# Redesigning a minibinder against a PIN domain protein

The target is a PIN domain-containing protein from Thermodesulfobacteriales, and the binder is a 63-residue minibinder.

Target sequence: MKSLVVVDTNVIIRYLIGDHPEHFEKARTFWEQVKLGKVQAFIPESVLAETVYVLLKVYGVPKEKAVEKLSQLLDYKGLEGELAVYREALVLFGARKVDIVDAIVLAWGNVKGYRPFSFDRDVARN

Starting binder: MSPEERERKLREIEEEFQRRTAALYAEFDALGGETNPEVKAEYEKKYGAAWIVSYDAEKAARQ

The target's site combines nonpolar helical residues (L16, I17, V58, Y59), loops at G18–H20 and G60–P62, and charged residues including K65, E68 and K69. The binder meets it mainly through its second helix.

Every structure and outcome here is a model's prediction, untested by experiment. Each round applies swaps to the parent sequence, the best binder up to that point.

## Round 1: Y25L + W51L + K59R

Binder Y25 rests on target P21, and binder K59 forms a salt bridge with target E68. Binder W51 contacts the target's I17, V61 and K69 and hydrogen-bonds to its L16 backbone.

Y25L + W51L + K59R is likely a major setback. No reliable binding pose emerges. Losing two aromatic rings may leave gaps, but the swaps cannot be judged separately.

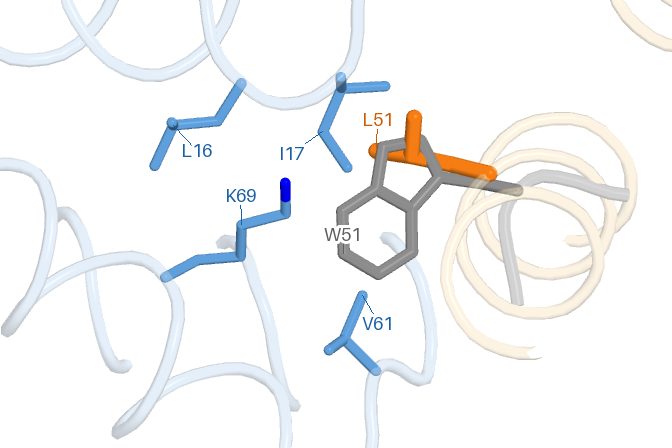
W51L overlaid on the parent's pose near target L16, I17, V61 and K69, with the old side chain gray, the new one orange and target residues blue. The close-ups each come from a single predicted structure, whose polar contacts are dashed; a bond that most other predictions lack is treated as absent in the text.

## Round 2: Y25F + E44T + Y55I

Binder Y25 touches target P21, while binder E44 lies against target V58 and Y59, near the similarly charged D19. Binder Y55 covers the target's K65 and K69 and hydrogen-bonds to its E68.

Swap these in and the predicted binder ends up much weaker, with no dependable placement. Threonine and isoleucine branch close to the backbone and may fit poorly here.

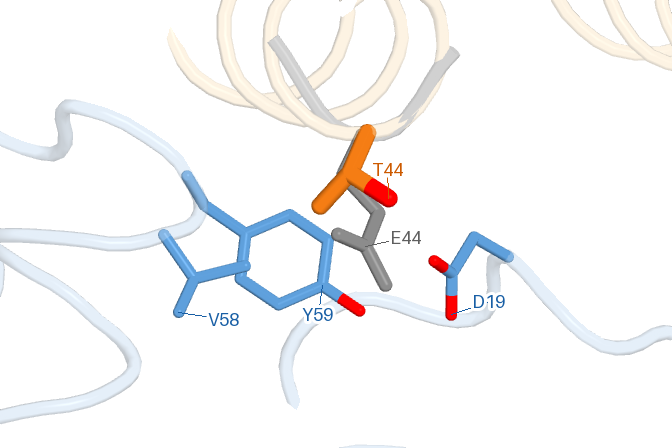
E44T overlaid on the parent's pose beside target D19, V58 and Y59.

## Round 3: Q18I + Y55F

Binder Q18 has no lasting target contact. Y55F removes the hydroxyl that bonds to target E68.

The pair may render the binder more potent than the parent sequence, and it is carried forward. Binder I18 still makes no consistent contact, while F55 lies across target K65, E68 and K69. Their carbon-rich stems plausibly suit a ring, though either swap could supply the gain.

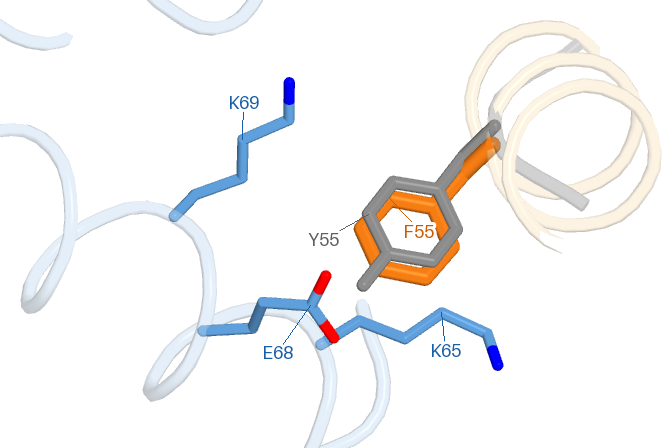
Y55F with target K65, E68 and K69.

## Round 4: E34N + G48Y

Binder E34, in the loop, grazes target H20, and binder G48 grazes target Y59.

E34N + G48Y: a far worse binder, by prediction. Its position becomes uncertain. Tyrosine may crowd a space that glycine leaves open, although E34N could contribute.

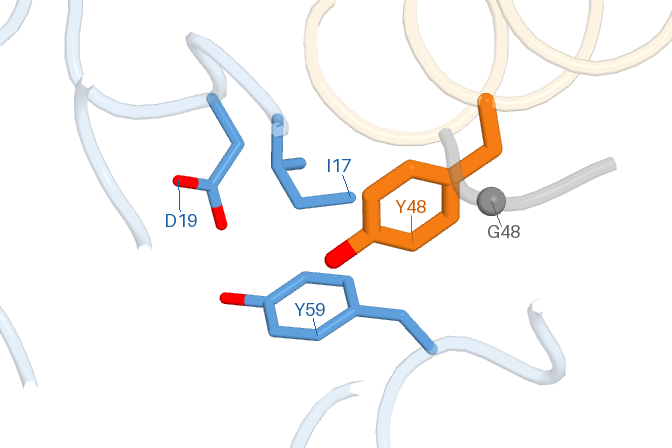
G48Y with target I17, D19 and Y59.

## Round 5: F55N

Binder F55 spans target K65, E68 and K69.

With F55N, the binder is predicted to hold the target less firmly. Asparagine touches target K65 and hydrogen-bonds to K69, but loses E68. The new bond apparently cannot replace the ring's broad coverage.

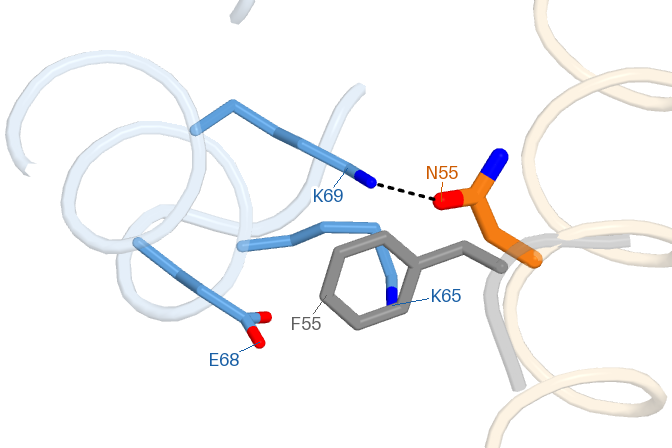
F55N with target K65, E68 and K69.

## Round 6: Y43F + E44T

Binder Y43 touches target D19 and hydrogen-bonds to its backbone. Binder E44 sits against target V58 and Y59.

Y43F + E44T is likely a severe setback, yielding no trustworthy pose. E44T also appeared in round 2, making threonine a suspect, but the lost hydroxyl could matter too.

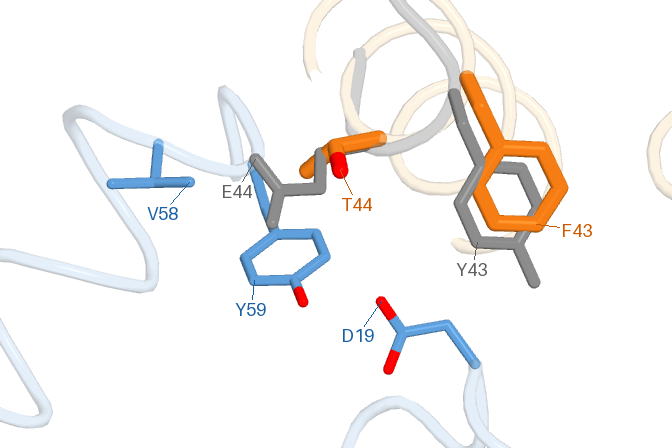
Y43F + E44T with target D19, V58 and Y59.

## Round 7: E44Y + I52M

Binder E44 contacts target V58 and Y59, and binder I52 contacts target P62 and K65.

Swap in E44Y + I52M and the binder is expected to end up far weaker. The model cannot place it confidently. Tyrosine's bulk or methionine's flexibility might be responsible.

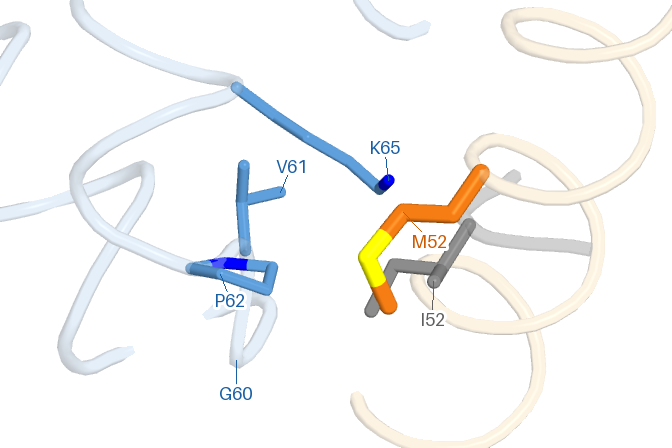
I52M with target G60, V61, P62 and K65.

## Round 8: E34L + E44K

Binder E34 only brushes target H20. E44K reverses the binder's charge near target D19.

These swaps may render the binder much less potent than the parent sequence. No convincing pose remains. Opposite charges evidently guarantee nothing, although E34L clouds the verdict on lysine.

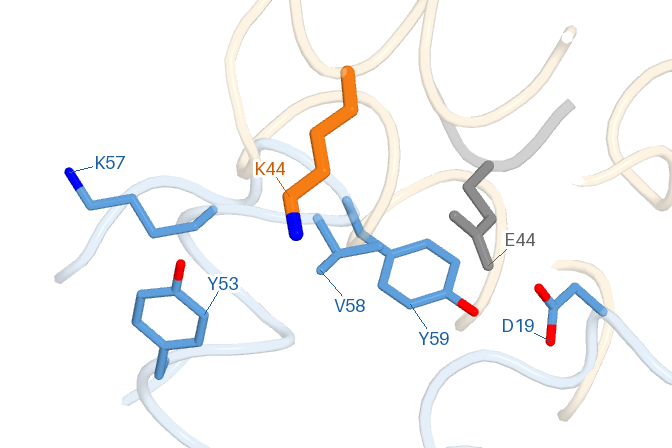
E44K overlaid on the parent's pose near target D19, Y53, K57, V58 and Y59.

## Round 9: E44H

Here binder E44, beside target V58, Y59 and D19, changes alone.

E44H: a better predicted binder, and the new parent sequence. Histidine keeps the target V58 and Y59 contacts without the like-charge clash. The binder's first helix also engages: its E14 pairs with target R28, its F17 meets target I17, and its I18 meets target F24. Meanwhile, binder Y43 leaves target D19, and binder Y47 loses its bond to target G18.

Relieving repulsion probably helps, but the earlier threonine, tyrosine and lysine variants suggest that shape or accompanying swaps matter too.

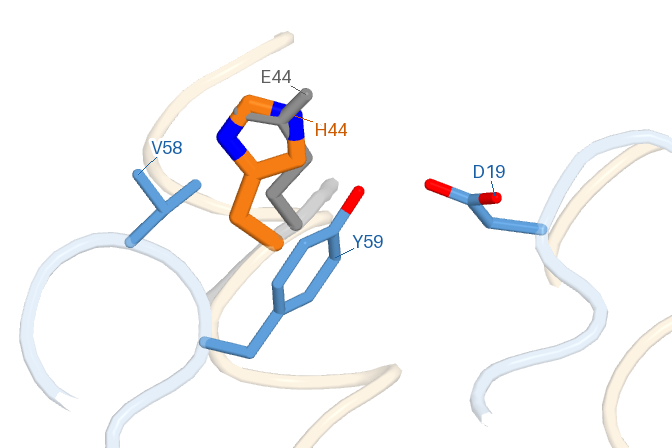
E44H with target D19, V58 and Y59.

## Round 10: K45Q + F55L

Binder K45 skims target K57 through G60, while binder F55 covers target K65, E68 and K69.

With both swaps, the modelled binder holds the target less firmly. Binder Q45 hydrogen-bonds to the target's V58 backbone, but binder L55 retains only target K69. Reduced coverage is a plausible cause, echoing F55N.

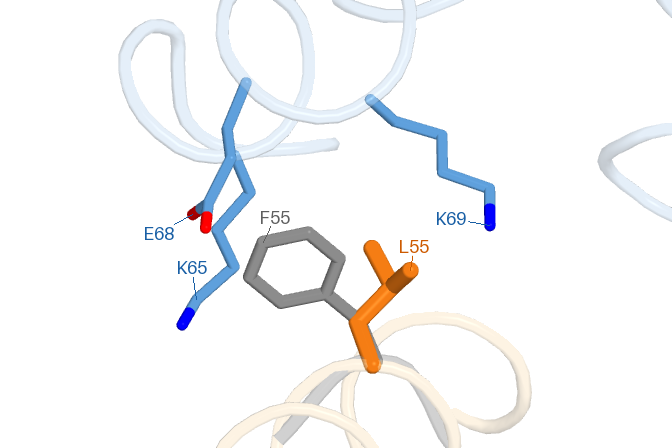
F55L with target K65, E68 and K69.

## Round 11: K45W

Binder K45 makes only glancing contact with target K57 through G60.

K45W is likely a setback. Tryptophan settles against target G60, and binder I52 regains target K65. These added contacts do not explain the decline.

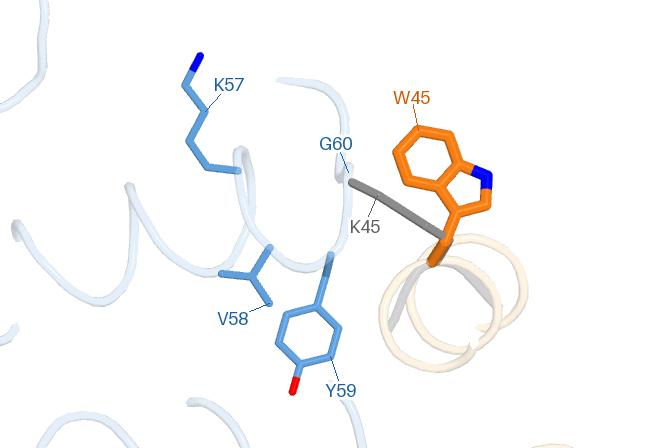
K45W with target K57, V58, Y59 and G60.

## Round 12: Y25E

Binder Y25 leans on target P21.

Swap in Y25E and the predicted binder ends up considerably weaker. Glutamate hardly reaches that proline. Aromatic rings stack well on proline, so replacing one with a charge probably removes a useful support.

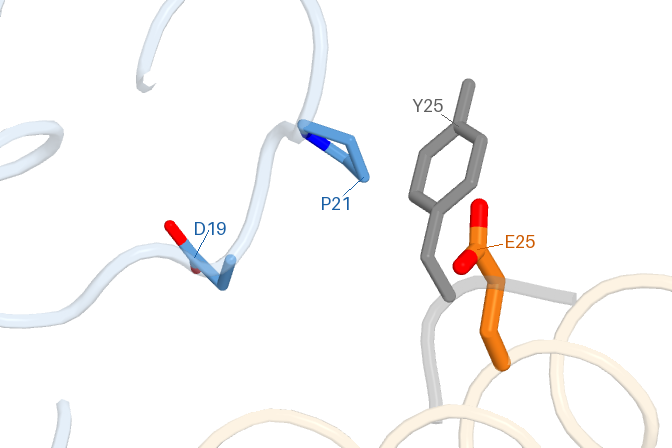
Y25E with target D19 and P21.

## Round 13: H44Q + Y47F + W51F

Binder H44 touches target V58 and Y59. Binder Y47 contacts the target's I17, D19 and Y59, bonding to the D19 backbone. Binder W51 contacts the target's I17, V61, K65 and K69, bonding to the L16 backbone.

Together these may render the binder more potent, and all three enter the parent sequence. Binder Q44 keeps histidine's contacts. Both phenylalanines give up the backbone bonds: F47 adds packing against target G18, while F51 adds target L16 and drops K65. Binder K45 now hydrogen-bonds to the backbone of target K57 and V58. Smaller rings may seat the helix better, but no swap earns individual credit.

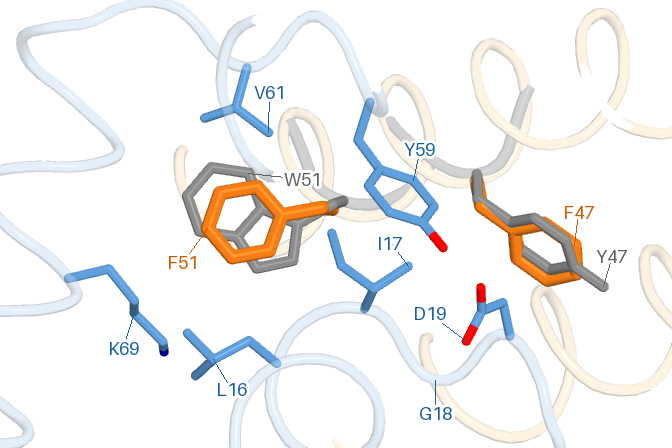
Y47F + W51F with target L16, I17, G18, D19, Y59, V61 and K69.

## Round 14: E14Y

Binder E14 forms a salt bridge with target R28 but sits near the negatively charged target E32.

E14Y: essentially no change in predicted binding, so the parent sequence stays. Tyrosine lies against target R28. Packing and relief from repulsion may offset the lost bridge.

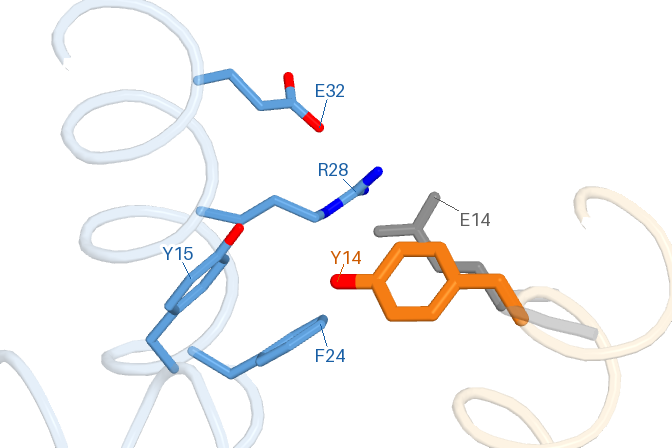
E14Y with target Y15, F24, R28 and E32.

## Round 15: K45R

Binder K45 donates hydrogen bonds to the backbone of target K57 and V58.

With K45R, the binder is expected to hold the target about as firmly, and lysine is retained. Arginine trades those bonds for contact with target G60. Since tryptophan fared worse with that same contact, flexibility or positive charge may be what suits this position.

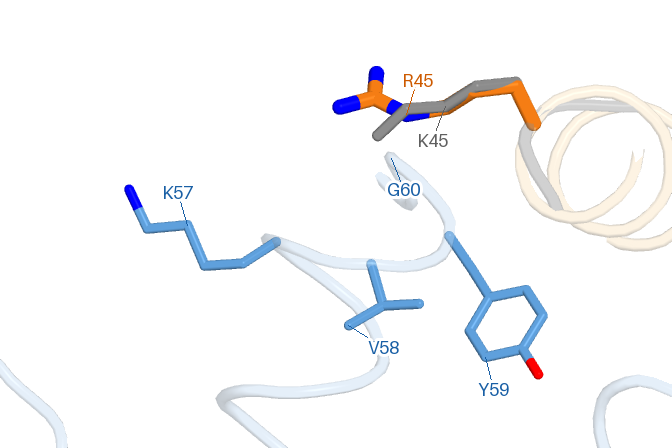
K45R with target K57, V58, Y59 and G60.

## Round 16: K59G

Binder K59 pairs with target E68.

K59G is likely a large setback, leaving no credible pose. Glycine removes the salt bridge and tends to destabilize helices, and either effect could be responsible.

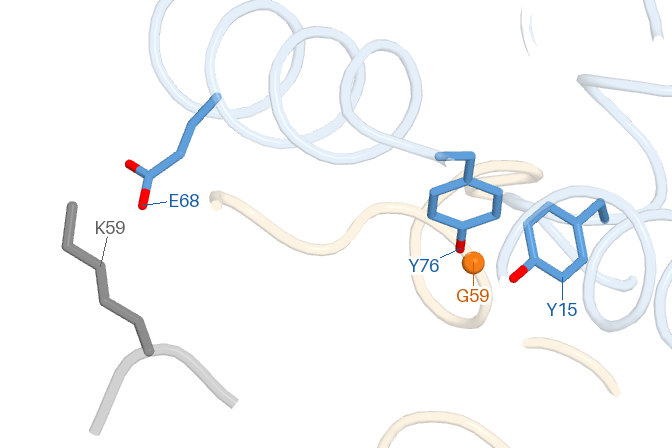
K59G overlaid on the parent's pose near target Y15, E68 and Y76.

## Round 17: E14W + F55Q

Binder E14 pairs with target R28, and binder F55 spans target K65, E68 and K69.

Swap in E14W + F55Q and the modelled binder ends up far weaker. Binder W14 meets target F24 and R28, while binder Q55 touches only target K65, bonding to its backbone. Losing the ring at 55 is again a suspect, though tryptophan may share the blame.

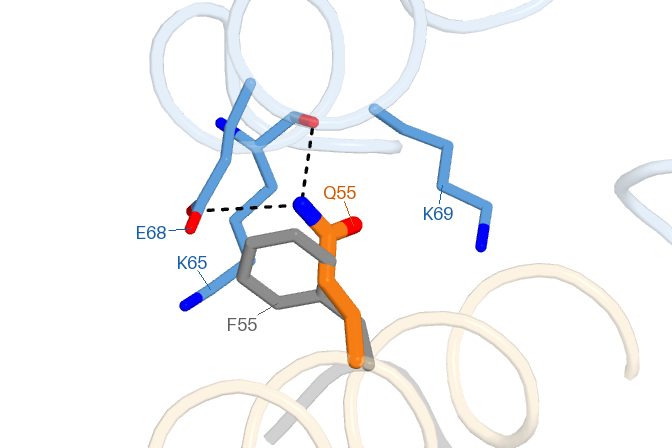
F55Q with target K65, E68 and K69.

## The resulting design

The best design comes from round 13 and carries Q18I + E44Q + Y47F + W51F + Y55F. It is predicted to bind far better than the starting binder, with a confidently modelled interface.

Final binder: MSPEERERKLREIEEEFIRRTAALYAEFDALGGETNPEVKAEYQKKFGAAFIVSFDAEKAARQ

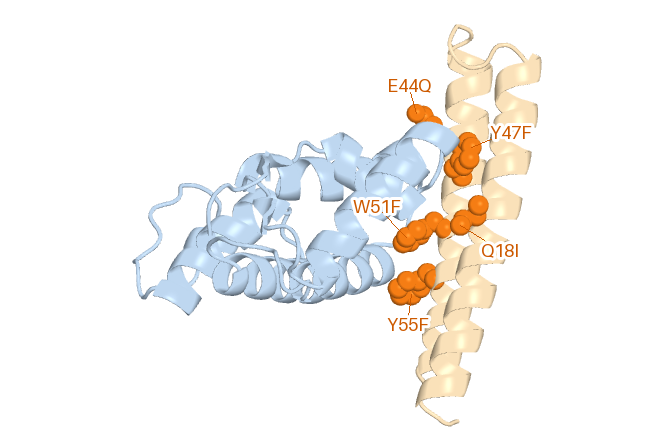
The whole final complex, with the target pale blue, the binder pale orange and side chains that differ from the start as orange spheres.

## What this target wants

The predictions favor an aromatic face on the binder's second helix: F47 against target I17–D19 and Y59, F51 against target L16, I17, V61 and K69, and F55 across target K65, E68 and K69. Binder I52 adds nonpolar contact with target P62 and K65. On the first helix, Y25 covers target H20 and P21, supported by binder F17 and I18.

Around this core, the models favor glutamine or histidine at binder position 44 and lysine or arginine at 45. The binder's D56, E58 and K59 complement target K65, K69 and E68, respectively. Position 14 tolerates glutamate or tyrosine.

The predictions argue against glutamate at binder positions 25 and 44, tryptophan at 45, glycine at 59, and giving up the ring at 55. Bulk at 48 is also suspect, though it was never tried alone.